Mutating an antibody against a Sneathia colicin D immunity protein

The target is a colicin D immunity protein domain-containing protein from Sneathia, possibly a single domain of it: MKFIDYINKIKKHLSNPNKTCDEYFKFYMEIDSNYPSKNLSYDEEYFVDDIREVTEYTEYWNKTKHFKKLDEELKKVLAKYGY

The starting antibody Fv, numbered sequentially along each chain, is: VH: EVQLLESGGGLVQPGGSLRLSCAASGFTFSSISMAWVRQAPGKGLEWVSRIRNSDGSTHYADSVKGRFTISRDNSKNTLYLQMNSLRAEDTAVYYCAGGLSYRTPRGIRYLPGPYSHWGQGTLVTVSS VL: DIQMTQSPSSLSASVGDRVTITCRASQSIHILLAWYQQKPGKAPKLLIYKADRLHTGVPSRFSGSGSGTEFSLTISGLQPDDFATYYCQQESDYSGTFGQGTKVEIK

In silico complex, binder last:
Amino acid sequence: MKFIDYINKIKKHLSNPNKTCDEYFKFYMEIDSNYPSKNLSYDEEYFVDDIREVTEYTEYWNKTKHFKKLDEELKKVLAKYGY
Amino acid sequence: EVQLLESGGGLVQPGGSLRLSCAASGFTFSSISMAWVRQAPGKGLEWVSRIRNSDGSTHYADSVKGRFTISRDNSKNTLYLQMNSLRAEDTAVYYCAGGLSYRTPRGIRYLPGPYSHWGQGTLVTVSS
Amino acid sequence: DIQMTQSPSSLSASVGDRVTITCRASQSIHILLAWYQQKPGKAPKLLIYKADRLHTGVPSRFSGSGSGTEFSLTISGLQPDDFATYYCQQESDYSGTFGQGTKVEIK
Repeated sequence: MKFIDYINKIKKHLSNPNKTCDEYFKFYMEIDSNYPSKNLSYDEEYFVDDIREVTEYTEYWNKTKHFKKLDEELKKVLAKYGY
Repeated sequence: EVQLLESGGGLVQPGGSLRLSCAASGFTFSSISMAWVRQAPGKGLEWVSRIRNSDGSTHYADSVKGRFTISRDNSKNTLYLQMNSLRAEDTAVYYCAGGLSYRTPRGIRYLPGPYSHWGQGTLVTVSS
Repeated sequence: DIQMTQSPSSLSASVGDRVTITCRASQSIHILLAWYQQKPGKAPKLLIYKADRLHTGVPSRFSGSGSGTEFSLTISGLQPDDFATYYCQQESDYSGTFGQGTKVEIK
């Protein structure tokens, strides 16, 4: 996945206020499995690393309450990098 | 145990050439981005060059572009710096540095910086 | 290039003191700042990365803070082993600019 597609997919997911558990699971499964690894700038490599740190909490992928916690962590990462 | 050991420093005349080597051990060399950082006597740290493990891309400080070439030989676990057209302002201790690696529940992850692995440096003196 | 300015250039403090070193970037680097310690005749050692993350094995008396253009390194309870020069480094691009350093002298 290219970096621009990765960031846009994350932003689109976070902009949706009403997500089902299936929508959460599909998003986190896709992002965790399909992260950018080529042609990254330095700051993009650090950003992807921080996002992956959030998505690797797979034990949280079982309830909407737990997915909402992961969403808050993603928002913190975006804010740290100015996205 | 991670170790980086620089060699190849010495006294050289202006306009001369030197090749620095950095022998690496104690980690998966091919997975680590590498850099050269120099320090002139009594001065601060200055980045010189880096080579990324992910795509092999190289970058240079403006002060050394066209004169210095960074390279790596993963079969020998060795980083090189070829220094040509040396000038007095190139006089410094040259450090070999490696990017960050750390353990996660899913394995070892690598970043191109910051530099968590350093050699002890090799002195290059450019003087008549 | 992104310019990194440290202050102070040097400081003197007693064992047990709290000391703070600041680093300013000429443009936003978000959280992409590292801190290093260097003792005379030795290579630098990484202390802090991503502004506030403590590197493995670094004592908890070291802490980092800041974002954007203003950053600080704090040593709470200064020890004799902390006598050294400290450098900040931006990691926002591959040029990785260092600050000019801050020398910490004990006593």

All structures and outcomes here are computed rather than measured, so every statement about binding is a prediction.

Problem: Is VH L111E/VL L32I predicted to be beneficial, detrimental or neutral?

Solution: Detrimental, so the starting design stays. VH Leu111, in CDR-H3, rests against target Tyr46 and Asp49. Glutamate gives up that packing and puts a negative charge near target Asp49 and Asp50, where repulsion is the likely cost. In CDR-L1, VL Ile32 touches target Asp43, Tyr46 and Tyr81 just as leucine does.

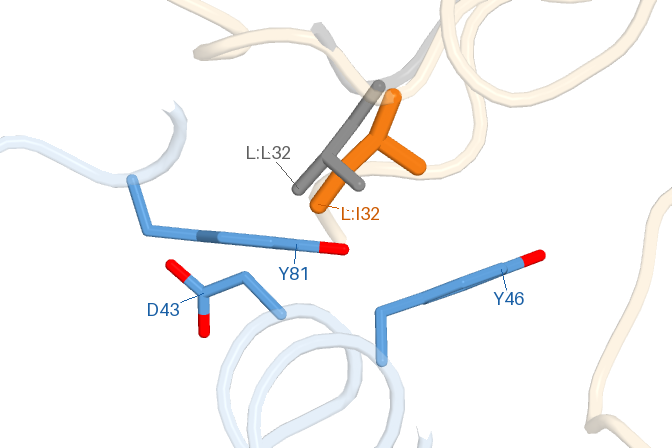
VL L32I beside target Asp43, Tyr46 and Tyr81, with the old side chain in gray, the new one in orange and target residues in blue. Dashes in these pictures mark polar contacts in a single prediction; only those that persist from model to model count as bonds in the text.

Problem: Is the VL H30K/L32I variant predicted to bind more strongly than the starting design?

Solution: Yes, it appears to, and it becomes the best design so far. VL His30, in CDR-L1, lies against target Tyr81. Lysine keeps that contact and adds a salt bridge to target Asp43. VL Ile32 again keeps leucine's partners, so the new charge pair is the likelier explanation, though neither mutation is tested alone. Both carry forward.

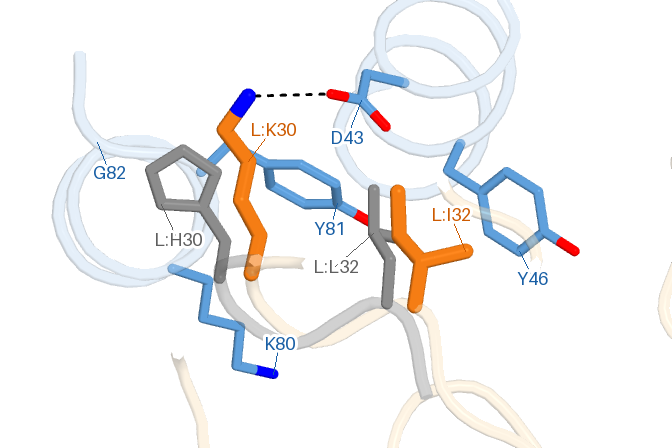
VL H30K/L32I with target Asp43, Tyr46, Lys80 and Tyr81.

Problem: Does VL I31Q make a worse predicted binder than the best design so far?

Solution: Yes, it is predicted to bind worse. VL Ile31, in CDR-L1, nestles against target Lys80 and Tyr81. Glutamine stays against the lysine and hydrogen-bonds to it but loses the tyrosine, while VL Lys50 stops packing against target Asp50. An exposed hydrogen bond competes with water and probably cannot repay the lost nonpolar contact.

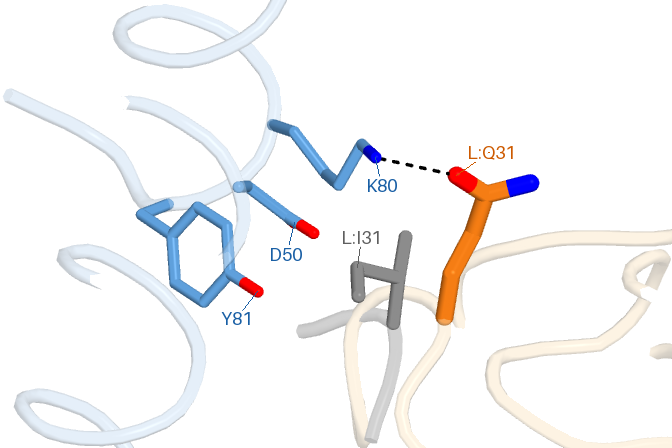
VL I31Q near target Asp50, Lys80 and Tyr81.

Problem: Which label fits the prediction for VH Y102A/VL K50L: beneficial, detrimental or neutral?

Solution: Strongly detrimental. VH Tyr102, in CDR-H3, hydrogen-bonds to target Asp49. VL Lys50, in CDR-L2, forms salt bridges with target Asp49 and Asp50 and leans on Tyr46. The variant cannot be placed reliably on the target, so its contacts are unknown. Neither new side chain can pair with a carboxylate, which suggests this acidic patch needs polar partners.

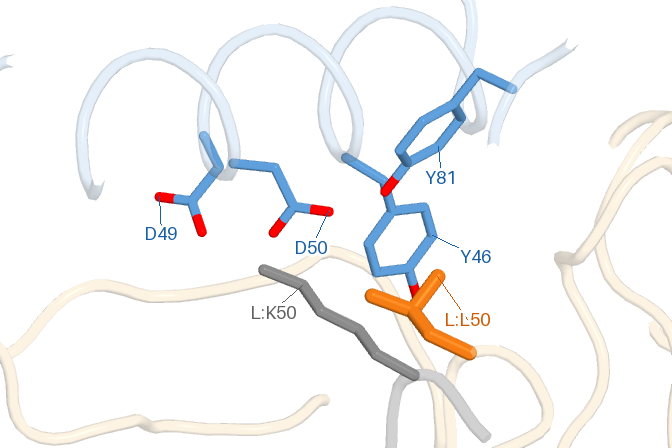
VL K50L with target Tyr46, Asp49, Asp50 and Tyr81.

Problem: Is the VL S92F variant expected to bind more strongly than the best design so far?

Solution: No, it appears comparable and is not kept. VL Ser92, in CDR-L3, only grazes target Tyr42 and Asp43. Phenylalanine settles against Asp43, and VL Lys30 gains a hydrogen bond to the backbone of target Tyr81. There seems to be room for a ring, but a nonpolar ring offers an aspartate little.

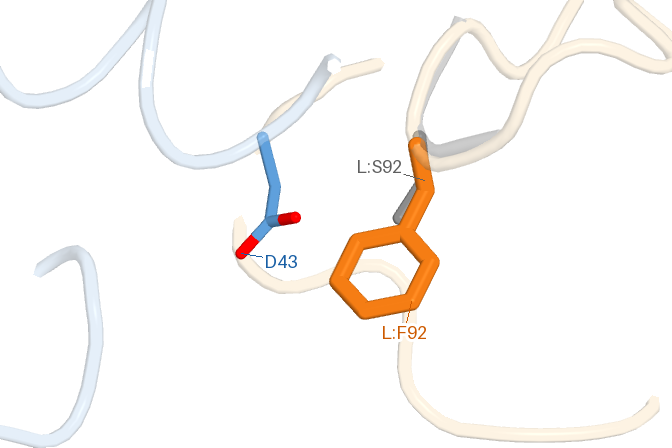
VL S92F next to target Asp43.

Problem: Is the antibody a worse predicted binder after VH Y102G/L111G?

Solution: Yes, it is predicted to bind far worse. Glycine at VH 102 loses the hydrogen bond to target Asp49 and holds no stable contact. Glycine at VH 111 loses target Tyr46 and just brushes Asp49. VH Pro112 trades target Tyr42 for Tyr46 and Asp49, and VH Thr104 meets target Glu56. These shifts apparently cannot replace the missing side chains, and the glycines may also loosen CDR-H3.

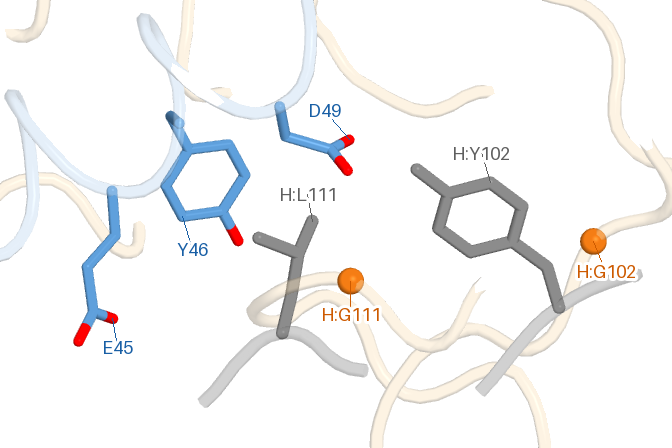
VH Y102G/L111G with target Glu45, Tyr46 and Asp49.

Problem: Is the modeled effect of VH R50F/VL K30Y beneficial, detrimental or neutral?

Solution: Detrimental, by a wide margin. VH Arg50, in CDR-H2, lies against target Tyr42. Phenylalanine hardly reaches that ring, and VH Arg52 loses its hold on it too. Tyrosine at VL 30 keeps target Tyr81 but cannot form the salt bridge to Asp43. VH Arg109 gains a hydrogen bond to the backbone of target Asp49, but the losses, from either site or both, seem to dominate.

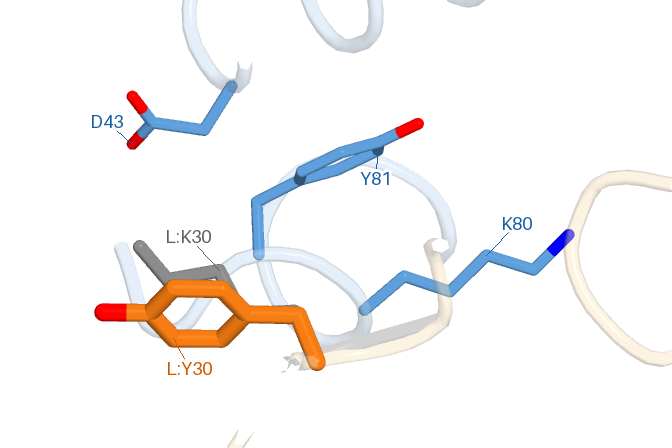
VL K30Y beside target Asp43, Lys80 and Tyr81.

Problem: Does VH L111I/VL K30Q give stronger predicted binding than the best design so far?

Solution: No, it appears to bind much more weakly. VH Ile111 keeps leucine's contacts with target Tyr46 and Asp49. VL Gln30 stays on target Tyr81 and hydrogen-bonds to its backbone, but the Asp43 salt bridge disappears, as does VL Glu91's packing against target Tyr46. The missing charge is again a suspect, although isoleucine's different branching could also matter.

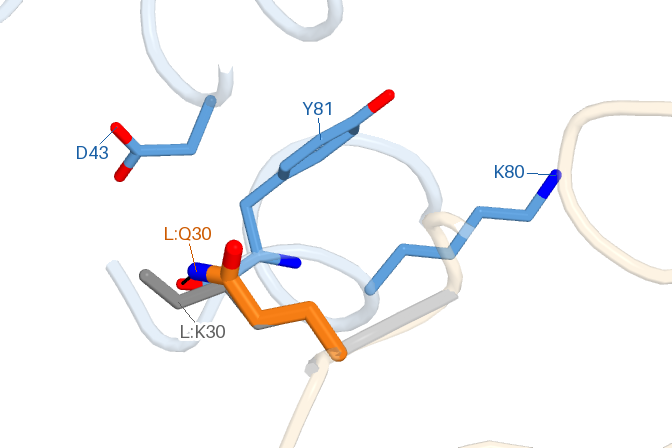
VL K30Q beside target Asp43, Lys80 and Tyr81.

Problem: Is VH R109K/VL R53G predicted to be a worse binder than the best design so far?

Solution: Yes, far worse in the prediction. VH Arg109, in CDR-H3, bridges target Asp49 and Glu56 and lies along target Arg52 despite their shared charge. VL Arg53, in CDR-L2, pairs with target Asp50 and Glu53. No dependable complex emerges for the variant. Glycine removes a positive charge, and lysine may lack the broad tip that lets arginine span separate acids, but their effects cannot be separated.

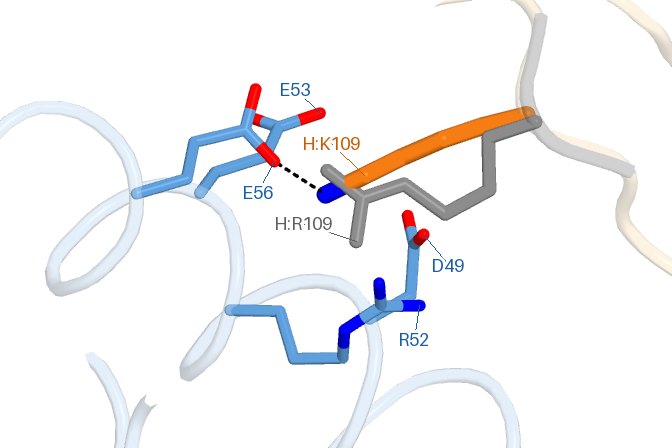
VH R109K among target Asp49, Arg52, Glu53 and Glu56.

Problem: Should VH R109Q/VL K50V be predicted as beneficial, detrimental or neutral?

Solution: Severely detrimental. The mutations neutralize VH Arg109, which pairs with target Asp49 and Glu56, and VL Lys50, which pairs with target Asp49 and Asp50. The binding geometry again becomes uncertain. A reasonable inference is that the acidic face of this target helix needs positive partners to anchor the antibody.

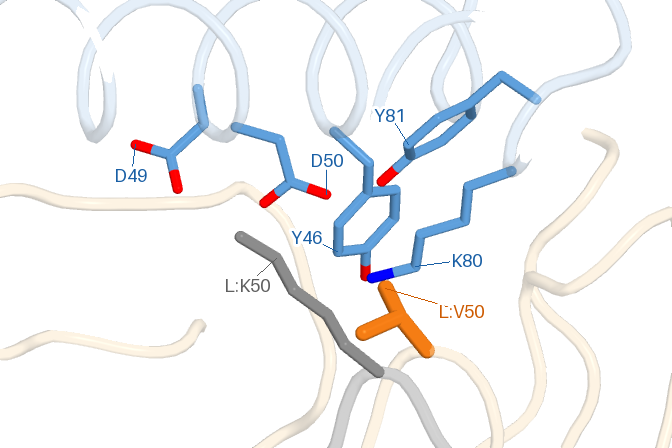
VL K50V with target Tyr46, Asp49, Asp50 and Tyr81.

Problem: Is the VH P112R/G113R variant predicted to bind the target more strongly?

Solution: No, it appears far weaker. In CDR-H3, VH Pro112 fits against target Tyr42 and Glu45, and the backbone of VH Gly113 hydrogen-bonds to target Tyr46. With arginines, the complex has no trustworthy arrangement. Proline and glycine favor distinctive backbone shapes, so long side chains probably distort or crowd this turn, however acidic the surface nearby.

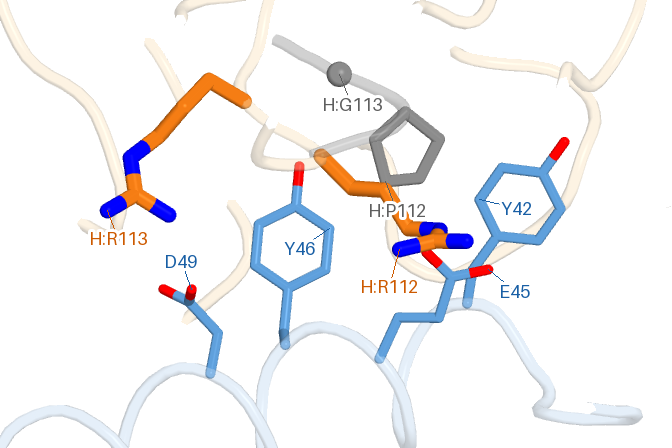
VH P112R/G113R laid onto the earlier design's pose, with target Tyr42, Glu45, Tyr46 and Asp49.

Problem: Does VH T104S/R106G leave the antibody a worse predicted binder?

Solution: Yes, it is expected to bind worse. VH 104, in CDR-H3, only skims target Glu56 as either threonine or serine. VH Arg106 forms a salt bridge with target Asp32 and rests on Glu56, whereas glycine keeps just a faint touch on Glu56. Neighbors compensate a little, with VH Pro105 meeting that glutamate, but VL Glu91 stops packing against target Tyr46. The lost salt bridge is the most plausible cause.

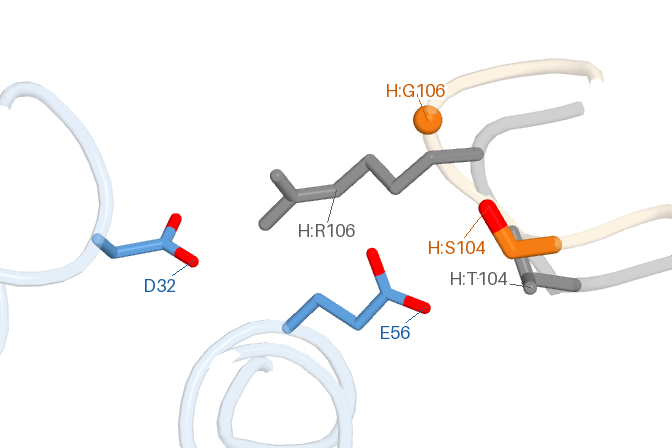
VH T104S/R106G with target Asp32 and Glu56.

Problem: Is VL S92N beneficial, detrimental or neutral for predicted binding?

Solution: Beneficial, and this variant becomes the best design so far. Like serine, VL Asn92 makes only glancing contact with target Tyr42 and Asp43. The mutation stands alone, so it earns the credit, but the contacts do not explain the gain.

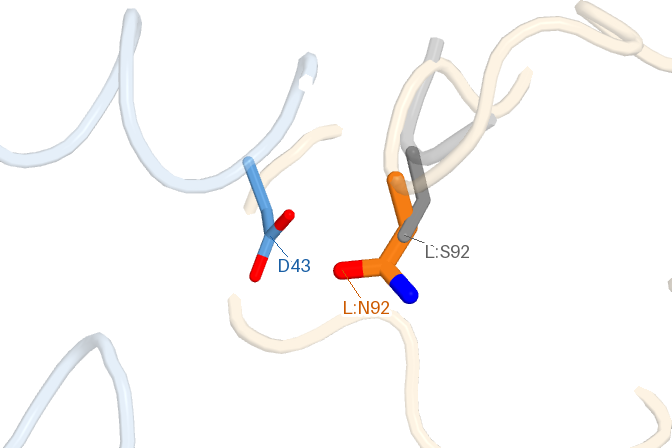
VL S92N next to target Asp43.

Problem: Is the VL Y94V variant expected to bind more strongly than the best design so far?

Solution: No, it appears comparable, so tyrosine stays. VL Tyr94, in CDR-L3, sits against target Tyr42, and the smaller valine does too. This contact does not seem to need an aromatic ring.

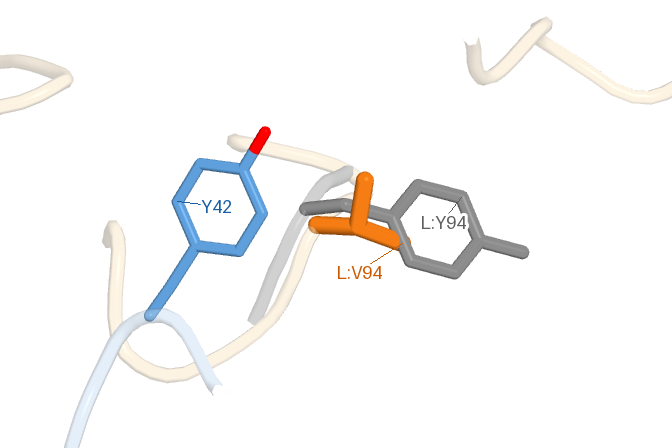
VL Y94V against target Tyr42.

Problem: Is the antibody a worse predicted binder after VH R52K/VL Y94S?

Solution: No, it is predicted to bind about the same, and neither mutation is kept. VH Arg52, in CDR-H2, hydrogen-bonds to the backbone of target Leu40, touches Tyr42 and forms a salt bridge with Glu45. Lysine reproduces all of this, and VH Tyr102 draws against target Asp49. VL Ser94 still meets target Tyr42. Both positions seem forgiving as long as their contacts survive.

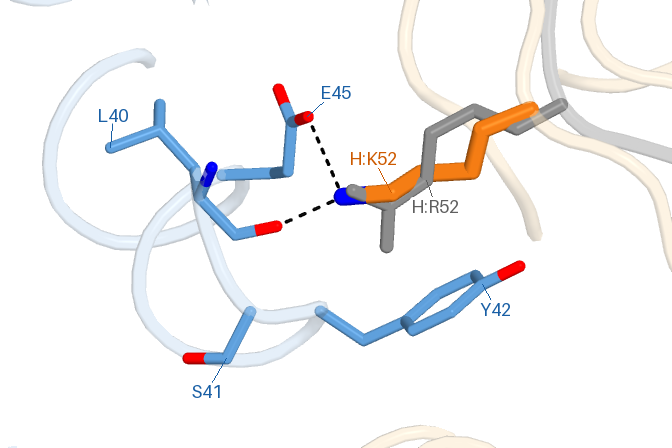
VH R52K with target Leu40, Ser41, Tyr42 and Glu45.

Problem: Which predicted label suits VH R50F/VL I31D: beneficial, detrimental or neutral?

Solution: Heavily detrimental. VH Phe50 touches target Tyr42 but lacks the hydrogen bond that arginine makes to it in the best design so far, and VH Arg52 again slips off that ring. VL Asp31 gains a salt bridge to target Lys80 but, like glutamine, loses Tyr81. VL Lys30 also moves against Lys80 and gives up its salt bridge to target Asp43. The new charge pair appears a poor trade, though either mutation could drive the drop.

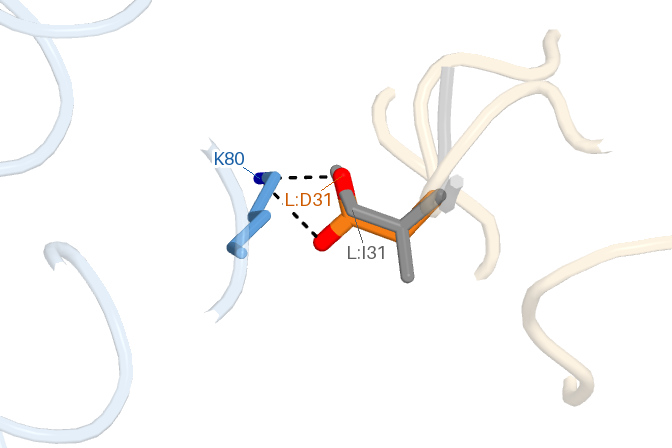
VL I31D beside target Lys80, with the old binder laid onto the new pose.

Problem: Is the VH R50I/VL E91Y variant predicted to bind more strongly than the best design so far?

Solution: Yes, it appears to, and both mutations are kept. VH Ile50 stays against target Tyr42 without arginine's hydrogen bond, so that bond seems dispensable. In CDR-L3, VL Glu91 touches and hydrogen-bonds to target Tyr46. Tyrosine also lies against that ring, but bonds through its backbone. Target Tyr46 gains VH Pro112 as a neighbor while losing VH Pro114 and VL Lys50, and VL Asn92 forms a backbone-to-backbone hydrogen bond with target Asp43. Trading a negative charge for a ring near an acidic surface plausibly helps, but neither mutation is isolated.

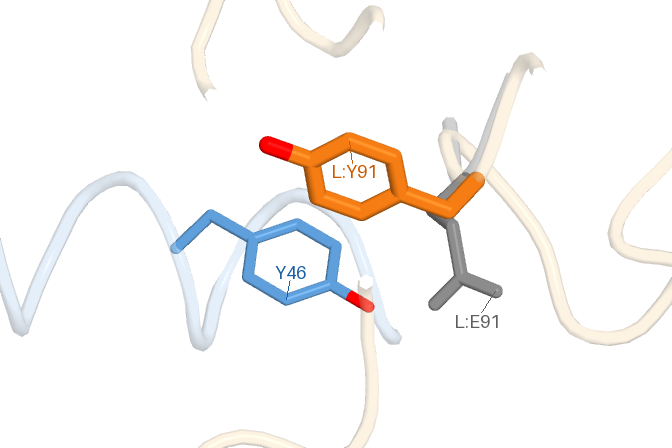
VL E91Y against target Tyr46.

The best design overall carries VH R50I and VL H30K/L32I/E91Y/S92N. It has a confidently modeled interface and is predicted to bind far better than the start: VH: EVQLLESGGGLVQPGGSLRLSCAASGFTFSSISMAWVRQAPGKGLEWVSIIRNSDGSTHYADSVKGRFTISRDNSKNTLYLQMNSLRAEDTAVYYCAGGLSYRTPRGIRYLPGPYSHWGQGTLVTVSS VL: DIQMTQSPSSLSASVGDRVTITCRASQSIKIILAWYQQKPGKAPKLLIYKADRLHTGVPSRFSGSGSGTEFSLTISGLQPDDFATYYCQQYNDYSGTFGQGTKVEIK

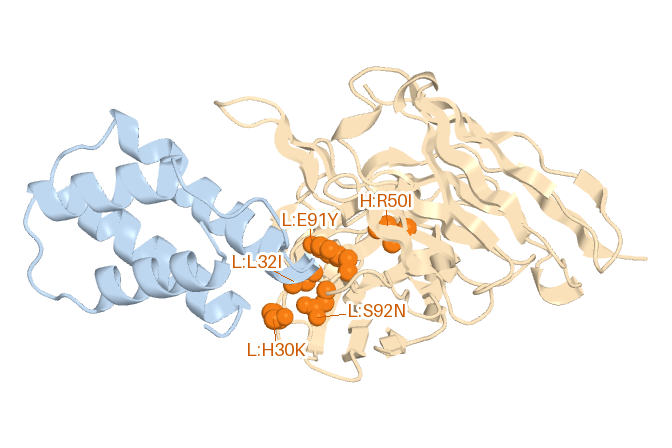
The final complex, with the target in pale blue, the antibody in pale orange and side chains that differ from the start as orange spheres.

So what does this target want? The predictions favor positive side chains facing its acids: VH Arg109, VL Lys50 and VL Arg53 across target Asp49, Asp50, Glu53 and Glu56, VH Arg106 at Asp32, VL Lys30 at Asp43, and arginine or lysine at VH 52 for Glu45. VH Tyr102 adds a hydrogen bond to target Asp49. Much of this evidence comes from paired mutations, so the pattern is firmer than any single assignment.

They also favor close packing around the target's tyrosines, with VH Ile50 at Tyr42, VH Leu111 and VL Tyr91 at Tyr46, and VL Ile31 and Ile32 at Tyr81. The VH Pro112 and Gly113 turn is best left intact. Asparagine is preferred at VL 92, while VL 94 tolerates smaller residues.

The changes they disfavor include removing the positive anchors, placing an acid near target Asp49 and Asp50, stripping CDR-H3 contacts down to glycine, crowding its turn, and trading packing against target Tyr81 for a polar bond to Lys80.